Target: DUF4276 domain-containing protein, possibly a single domain of it: MKGSVILIIVEGISDEETLVPWINRTINKLKKRVTPIVIHGDMLTRYKKYSKEFEITSSNVTKELQKVVNSFLKKPSNVIKWADIIKIYYVTDTDNCFKIEKENLINKRKCLNKLFKLKKIGKSKDSRQQPFEVIFFGNNLEHVLYGIENKLSDKEKTKLSTEFAIDVSNGEKDFKSSFSQSEIKTWNIYEESYKEIQNYKGRATNITALIEEIENGFKFL

Starting nanobody, numbered sequentially along the chain: EVQLVESGGGLVQPGGSLRLSCAASGSTDIPKIMAWYRQAPGKGRELVAGILISGSTNYADSVKGRFTISRDNAKNTLYLQMNSLRPEDTAVYYCAFLFGVIRGSLEFDYWGQGTLVTVSS

Predicted complex (target, then binder):
């Protein structure tokens, strides 16, 4: 049986607001027979309750990712099964984790390196495996889109993502060209993206992998 | 503006059959998910069956083997064939269509007004 669900796991509302309008419009315009789903899963910076130990490390990050997907699938009234999923994306900021030697960023680096190489993930070790990729923004979404280097509050991030979504919807901005500005390093090959981001010090994203899949992938559905 | 209209409900004896239909108007898009939900008096709305754009179907355990969901994309119509009906199937049945992107939890874009199914001797 051939599935039709593209599952996109984002860390926050600003990622969702940036991605969803374009994904929805593009899938509808191209008459794609896929069902995009965006869920939240902020996994990489949590600490254990009342502890300085990280809740998620490279040793359990895959299991925690499986829990995020399974939690979504177990919700009452949900019509979606694991077998319906054909691709899983995890969308995350790098937060300079490949450069800065702080404990939480070293942990994030190790988790991302594990996830970059994962390539497939299943409901469990013995289940059918689905393709998996990490989509990153280095250092973060706002840095990629606007060159902003200072830390932004959640309110400021939401304001920017809302304005971006409006500008894309009304034609003031083009989604694809916003991520392919000359100042932004991009990749057409997923494996090159995660190898090169390790040492790159500028605005960078491999979102082009997601864009290409949405526009030109899933042709046999 | 999309409107969903259910039909086919009614009174039926235990063991009987009904076929529900849900016709959509006002959209040229193909829905990504279509589903039937039901709500018995004093209870919450529960999933009965869903069908994805791929043709994949999912059923509540309580109706498996007895109910069949299907769709006709050319007519933008959703069907539910209900066989071997039981008194506990008595409920208002709602169809629901999703055209957009699912965000967090499954929330359908459009709902029908409901059609009553009563299974009673």
């Amino acid at each position: 049986m051939k599935g039709s669900v593209i599952l996109i796991i984002v860390e926050g509302i600003s990622d969702e607001e940036t991605l969803v309008p374009w994904i929805n419009r593009t899938i509808n315009k191209l008459k794609k027979r896929v069902t995009p789903i965006v869920i939240h899963g902020d996994m990489l910076t949590r600490y254990k309750k009342y502890s300085k130990e990280f809740e998620i490390t490279s040793s359990n990050v895959t299991k925690e990712l499986q829990k995020v997907v399974n939690s979504f699938l177990k919700k009452p009234s949900n019509v979606i099964k694991w077998a319906d999923i054909i691709k899983i994306y995890y969308v995350t900021d790098t937060d300079n984790c490949f450069k800065i030697e702080k404990e939480n960023l070293i942990n994030k680096r190790k988790c991302l390196n594990k996830l970059f190489k994962l390539k497939k993930i299943g409901k469990s070790k013995d289940s059918r495996q689905q393709p998996f990729e990490v989509i990153f923004f280095g250092n973060n979404l706002e840095h990629v889109l606007y060159g902003i280097e200072n830390k932004l509050s959640d309110k400021e991030k939401t304001k920017l993502s809302t304005e971006f979504a409006i500008d894309v919807s009304n034609g003031e901005k083009d989604f694809k060209s916003s991520f392919s500005q000359s100042e932004i390093k991009t990749w057409n090959i997923y494996e090159e993206s995660y190898k090169e981001i390790q040492n790159y010090k500028g605005r960078a994203t491999n979102i082009t992998a997601l864009i290409e899949e949405i526009e030109n992938g899933f042709k046999f559905l | 503006e999309v409107q969903l209209v259910e039909s086919g409900g009614g009174l039926v004896q235990p063991g009987g059959s009904l076929r529900l239909s849900c016709a959509a108007s006002g959209s040229t898009d193909i829905p990504k998910i279509m589903a039937w939900y039901r709500q018995a008096p004093g209870k919450g709305r529960e999933l009965v069956a869903g069908i994805l754009i791929s043709g994949s179907t999912n059923y509540a355990d309580s109706v498996k083997g007895r109910f069949t969901i299907s769709r006709d994309n050319a007519k933008n119509t959703l069907y539910l064939q209900m066989n071997s009906l039981r008194p506990e199937d008595t409920a208002v049945y709602y169809c629901a269509f999703l055209f957009g992107v699912i965000r967090g939890s499954l929330e359908f874009d459009y709902w029908g007004q409901g059609t009553l199914v009563t299974v009673s001797s």

All structures and binding outcomes here are computed predictions, and none comes from an assay.

## Trial 1: CDR1

Q: What does I33V do to the starting nanobody, our initial working design?

A: Predicted binding is essentially unchanged. Binder I33 rests against target T35, V79 and I80, whereas the shorter valine only grazes T35 and V79. A snug fit here seems dispensable, and the working design keeps isoleucine.

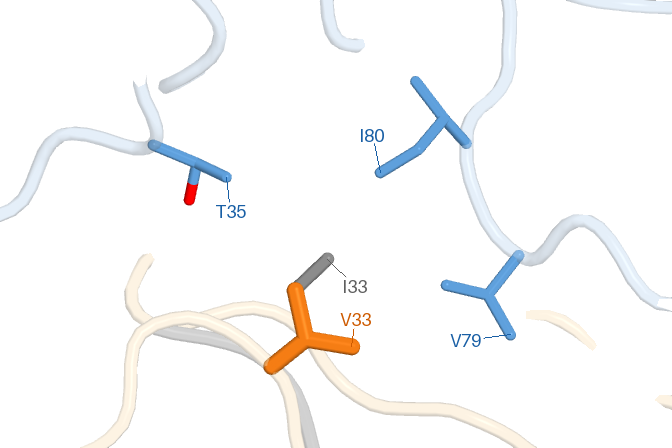
I33V beside target T35, V79 and I80, with the old side chain gray, the new one orange and target residues blue. The close-ups each come from a single predicted structure, whose polar contacts are dashed; some don't hold up in repeat predictions, and the text doesn't count them.

## Trial 2: CDR3

Q: How does R103S fare?

A: It scores about level with the working design and is not kept. The arginine lies against target V20 and forms a salt bridge with target E16. Serine gives up both but hydrogen-bonds to E16, which may compensate.

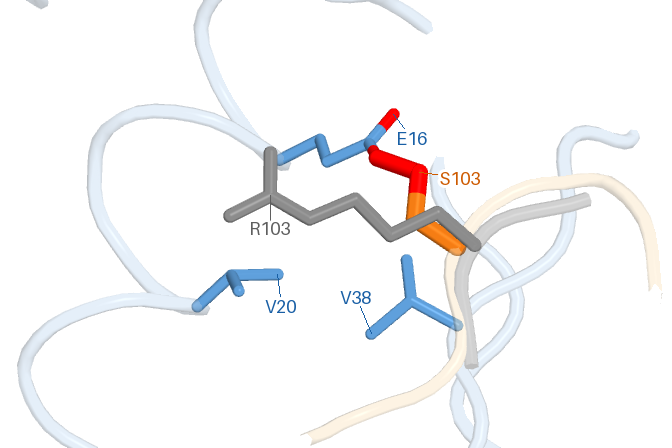
R103S with target E16, V20 and V38.

## Trial 3: CDR3

Q: What happens with S105D?

A: Predicted binding is about the same, so serine stays. Aspartate turns a glancing contact with target K75 into a salt bridge. The cost of stripping water from both charges may cancel their attraction.

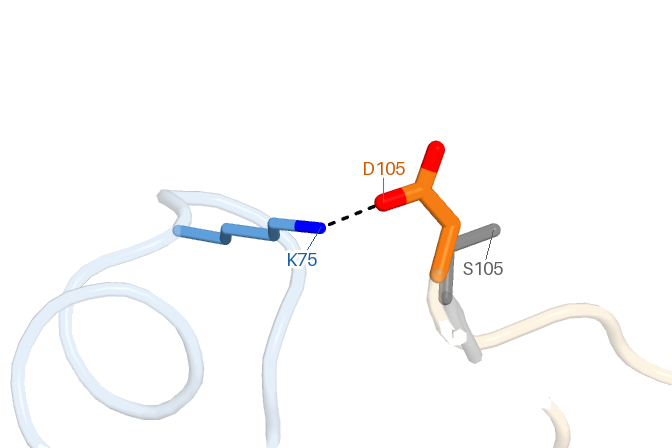
S105D with target K75.

## Trial 4: CDR1 and CDR3

Q: What follows from combining I33R, G100L and R103K?

A: The variant scores far below the working design and is dropped. The model cannot place it reliably, so there are no new contacts to read. Arginine at binder position 33 could bring charge into the largely nonpolar patch of target T35, V79 and I80, and leucine at 100 could crowd target N24. Lysine at 103 keeps the charge that paired with target E16. No mutation can be blamed individually.

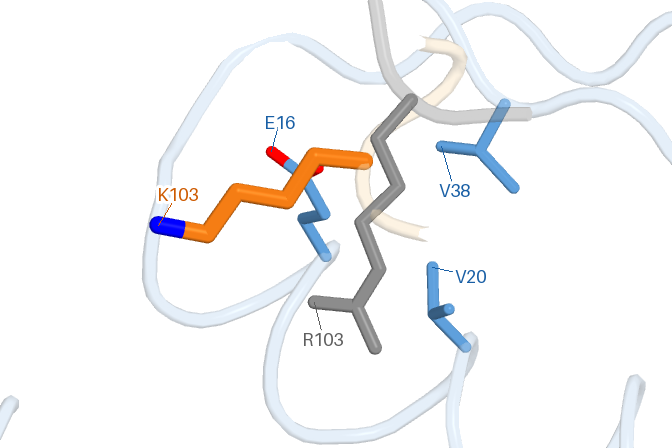
R103K with target E16, V20 and V38.

## Trial 5: CDR2 and CDR3

Q: How do N58P, G100D and V101T perform together?

A: Predicted binding is reduced, and the set is discarded. Proline still touches target V79 and K81 but lacks the asparagine's hydrogen bonds to target D84 and the V79 backbone. D100, like glycine, only brushes target N24. T101 meets target T35 instead of V20, N24 and P36, while binder I102 loses its backbone bond to target P36. This disturbed pairing between CDR3 and the target's strand may contribute.

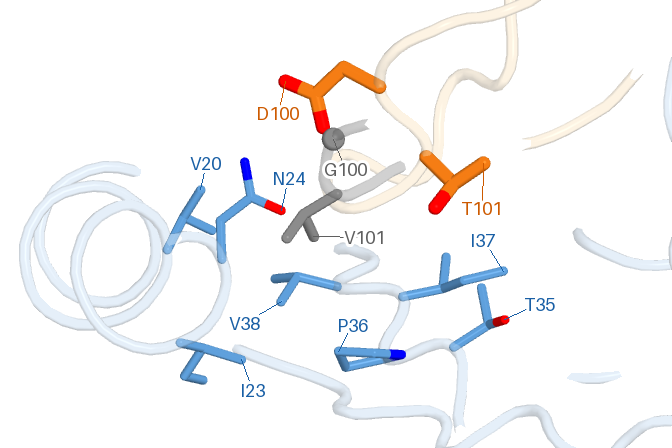
V101T and G100D with target V20, N24, T35 and P36.

## Trial 6: CDR2

Q: What is the effect of N58G alone?

A: Predicted binding holds roughly steady, and the working design stands. Glycine forfeits the hydrogen bonds to target V79 and D84 and merely skims target K81. Those bonds appear dispensable here, so their loss alone is unlikely to explain trial 5.

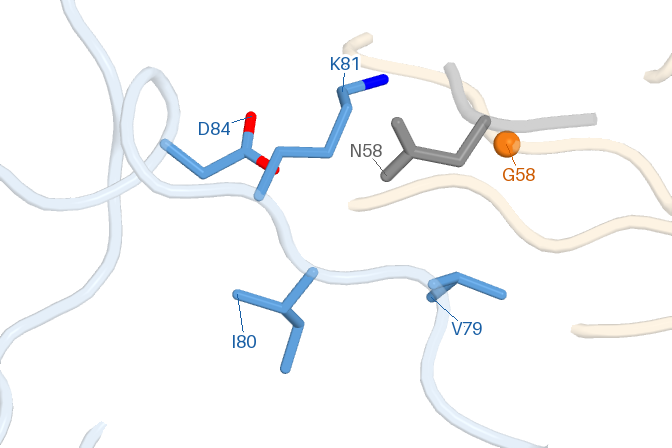
N58G with target V79, I80, K81 and D84.

## Trial 7: CDR2

Q: What does G50A do?

A: The nanobody is more likely to bind, by the model, and this becomes the working design. Glycine hardly reaches target V79, but alanine's methyl group sits against it, plausibly filling a small hydrophobic gap. CDR1 also gains contacts with target N24, N28 and L221, although framework Y37 lets go of target S77.

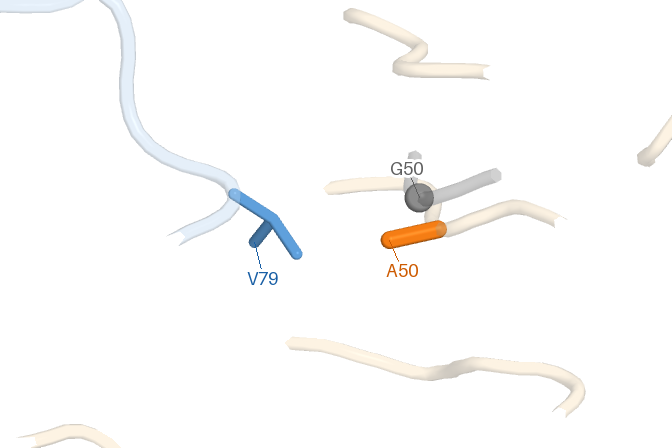
G50A with target V79.

## Trial 8: CDR2 and CDR3

Q: What comes of I53A, S54K and G100S?

A: They score below the working design and are not adopted. Binder position 53 exchanges contact with target L221 for target R33. K54 leans on target S4 and lacks the backbone hydrogen bond to target R33, while S100 remains marginal to target N24. Lost hydrophobic surface, or added positive charge near target R33, could be responsible.

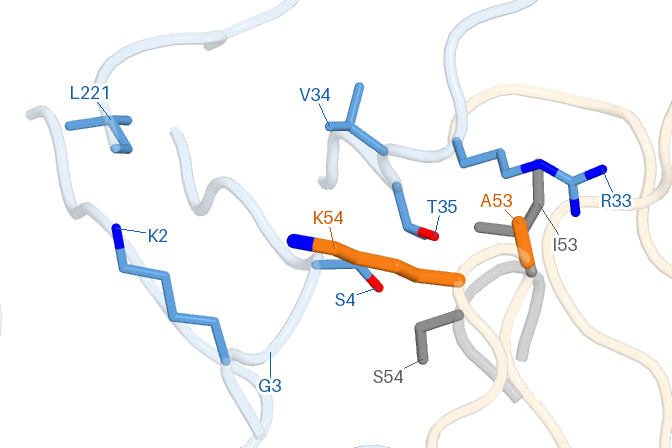
S54K and I53A with target S4, R33 and L221.

## Trial 9: CDR3

Q: How does L106G compare with the working design?

A: It is predicted to impair binding, so leucine stays. L106 covers target V79, whereas glycine makes no lasting contact. Binder K32 also loses its hold on target N24 and P36. In this setting, removing the side chain seems to cost both local packing and contacts farther away.

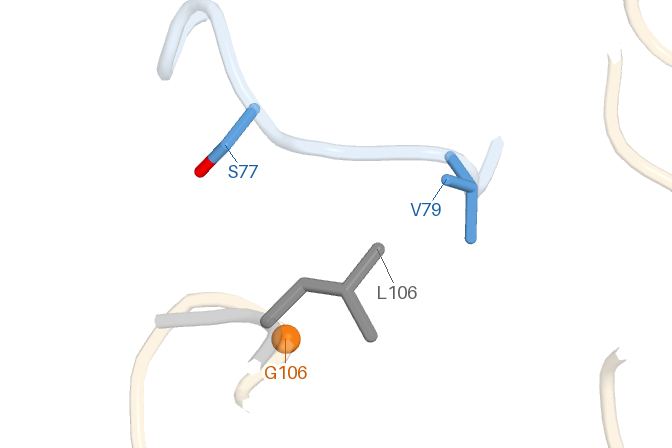
L106G with target S77 and V79.

## Trial 10: CDR3

Q: What does the isomer swap I102L bring?

A: Predicted binding is improved, and the mutation joins the working design. Both residues touch target I37 and form backbone hydrogen bonds with target P36 and V38, so their own contacts do not explain the gain. Leucine may let the loop settle differently: binder V101 reaches target V38, binder L106 moves from target V79 to F72, and framework Y37 regains its bond to the target S77 backbone.

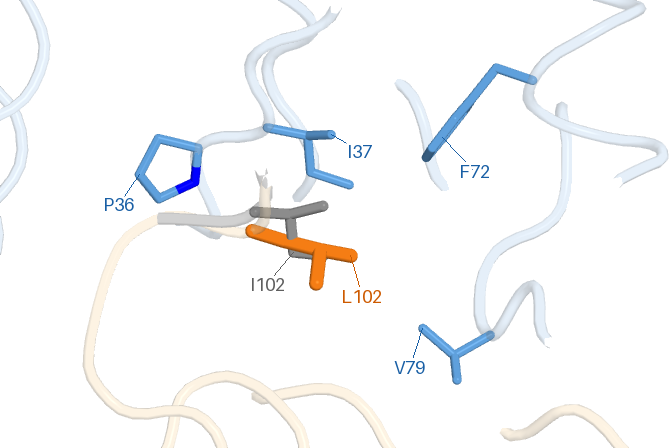
I102L with target P36, I37, F72 and V79.

## Trial 11: CDR1 and CDR3

Q: What happens when D29L, L98N and L106G are combined?

A: The variant scores above the working design and replaces it, carrying all three forward. L29 settles against target N28, where aspartate had no stable contact. Binder position 98 stays off the target. G106 surrenders leucine's contacts with target F72, K75 and N78 and only grazes S77, but framework Y37 and L47 now press against S77, and binder K32 gains a backbone bond to target T35.

Since L106G alone scored lower in trial 9, its effect may depend on context, or its companions may outweigh it.

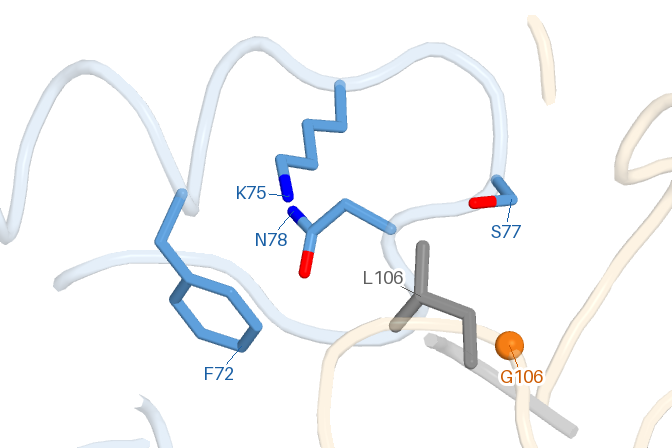
L106G with target F72, K75, S77 and N78.

## Trial 12: CDR2 and CDR3

Q: How do L52A, R103K and S105D fare?

A: Predicted binding is greatly reduced, and none is kept. The binder shifts position, and its L29 and K32 lose contacts with target I27 and N28. A52 touches target V79 in place of I80 and D84. K103 retains the salt bridge to target E16 but leaves V20 for H40.

By this stage binder S105 nestles against target F72, K75 and N78 and hydrogen-bonds to S77, whereas D105 makes only a backbone bond to K75. Aspartate, neutral in trial 3, may suit this closer fit less well, though its effect is not isolated.

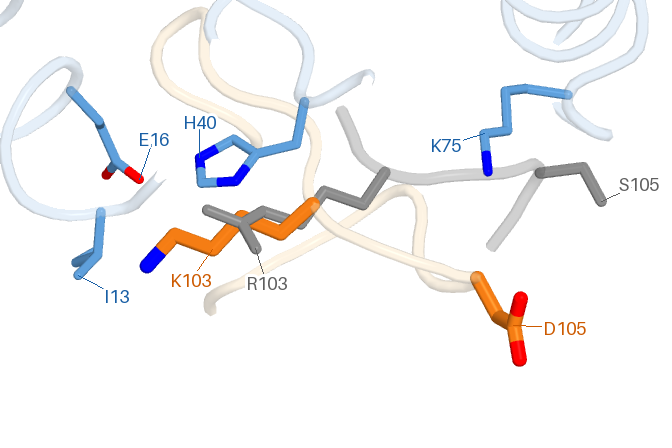
R103K and S105D with target E16, H40 and K75, the old binder laid onto the new pose.

## Trial 13: All three loops

Q: What is the result of K32N, A50G and R103S?

A: The variant is much less likely to bind, by the model, and is set aside. Binder K32 lies along target I27 and T35 and hydrogen-bonds to N28 and T35, while the shorter asparagine only skims this area. G50 gives up the packing against target V79, and S103 scarcely reaches target E16. R103S alone was tolerated earlier, but loosening all three loops together probably leaves too little support.

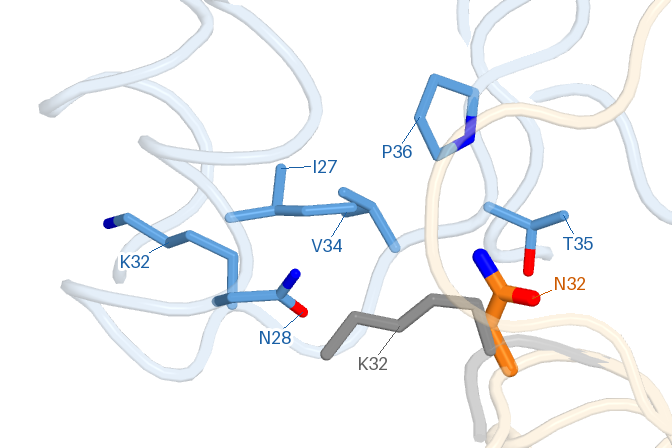
Binder K32N with target I27, N28, V34, T35 and P36.

## Trial 14: All three loops

Q: What do L29D, S54D and L102I do?

A: They are predicted to impair binding, leaving the working design as it is. D29 hydrogen-bonds to target N28, D54 engages target G3, S4 and R33, and I102 keeps the backbone pairing while adding target T35. However, binder L47, S56 and N58 lose contacts with target S77, D84 and V79, respectively. Those losses may outweigh the additions, and the result fits the preference for L102 in trial 10.

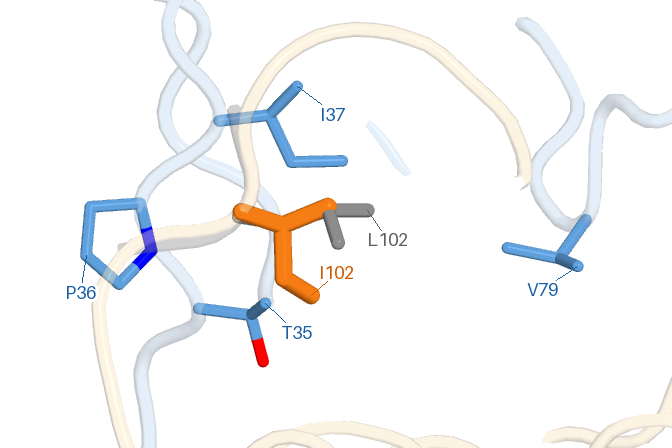
L102I with target T35, P36, I37 and V79.

## Trial 15: CDR2 and CDR3

Q: How do A50V, V101T and S105L compare?

A: The set scores below the working design and is not retained. V50 still meets target V79, but binder N58 loses that contact, perhaps through crowding. T101 adds a hydrogen bond to target N24 but leaves I23, bringing a hydroxyl into mostly nonpolar surroundings. L105 cannot make serine's hydrogen bond to target S77, and framework Y37 also parts from S77. Any of these could contribute.

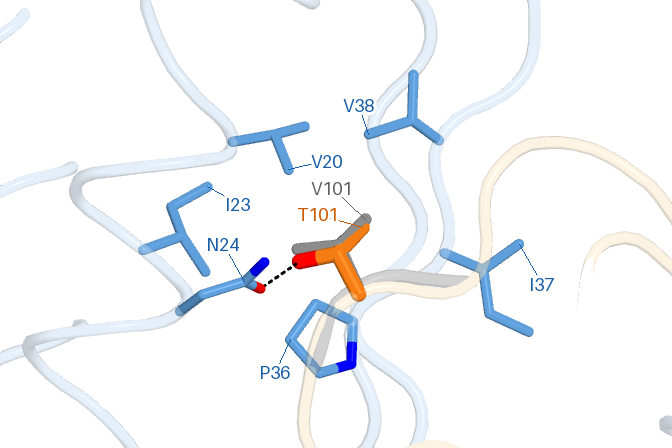
V101T with target V20, I23, N24, P36, I37 and V38.

## The final design

The best design overall comes from trial 11 and carries D29L, G50A, L98N, I102L and L106G. It scores far above the start, with a confidently predicted interface.

Final sequence: EVQLVESGGGLVQPGGSLRLSCAASGSTLIPKIMAWYRQAPGKGRELVAAILISGSTNYADSVKGRFTISRDNAKNTLYLQMNSLRPEDTAVYYCAFNFGVLRGSGEFDYWGQGTLVTVSS

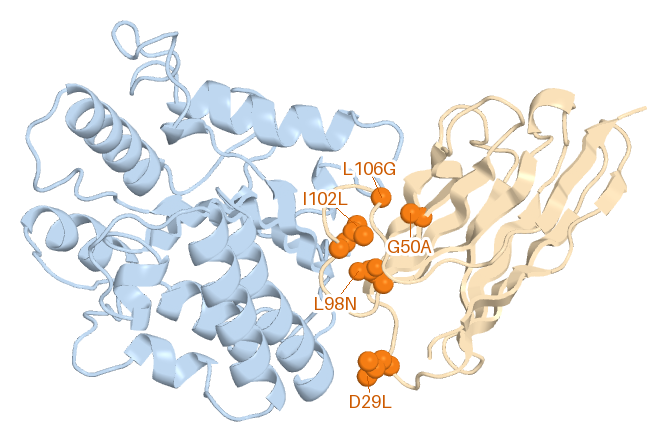
The final complex, with the target pale blue, the binder pale orange and side chains that differ from the start as orange spheres.

## What the target wants

The predictions favor a CDR3 that pairs with the target's strand, using the backbones of binder positions 102 and 104 to reach target P36 and V38. Leucine is preferred over isoleucine at 102. Nonpolar V101 fits among target V20, I23 and I37, and small, polar S105 fits beside target F72 and S77. Binder R103 pairs with target E16, although serine sufficed in the starting design.

Target V79 centers a hydrophobic patch that favors alanine over glycine at binder position 50, surrounded by binder I33, L47 and F108. Alongside it, binder L52 covers target I80 and framework Y37 bonds to target S77. In CDR1, the long K32 side chain spans target I27, N28 and T35, with binder L29 also against N28.

The predictions discourage removing binder L106 in isolation or trimming several contacting side chains at once. Arginine at binder position 33, valine at 50, threonine at 101 and replacements for G100 also warrant caution, though they were tried only in combinations. An extra salt bridge or hydrogen bond does not by itself ensure better predicted binding.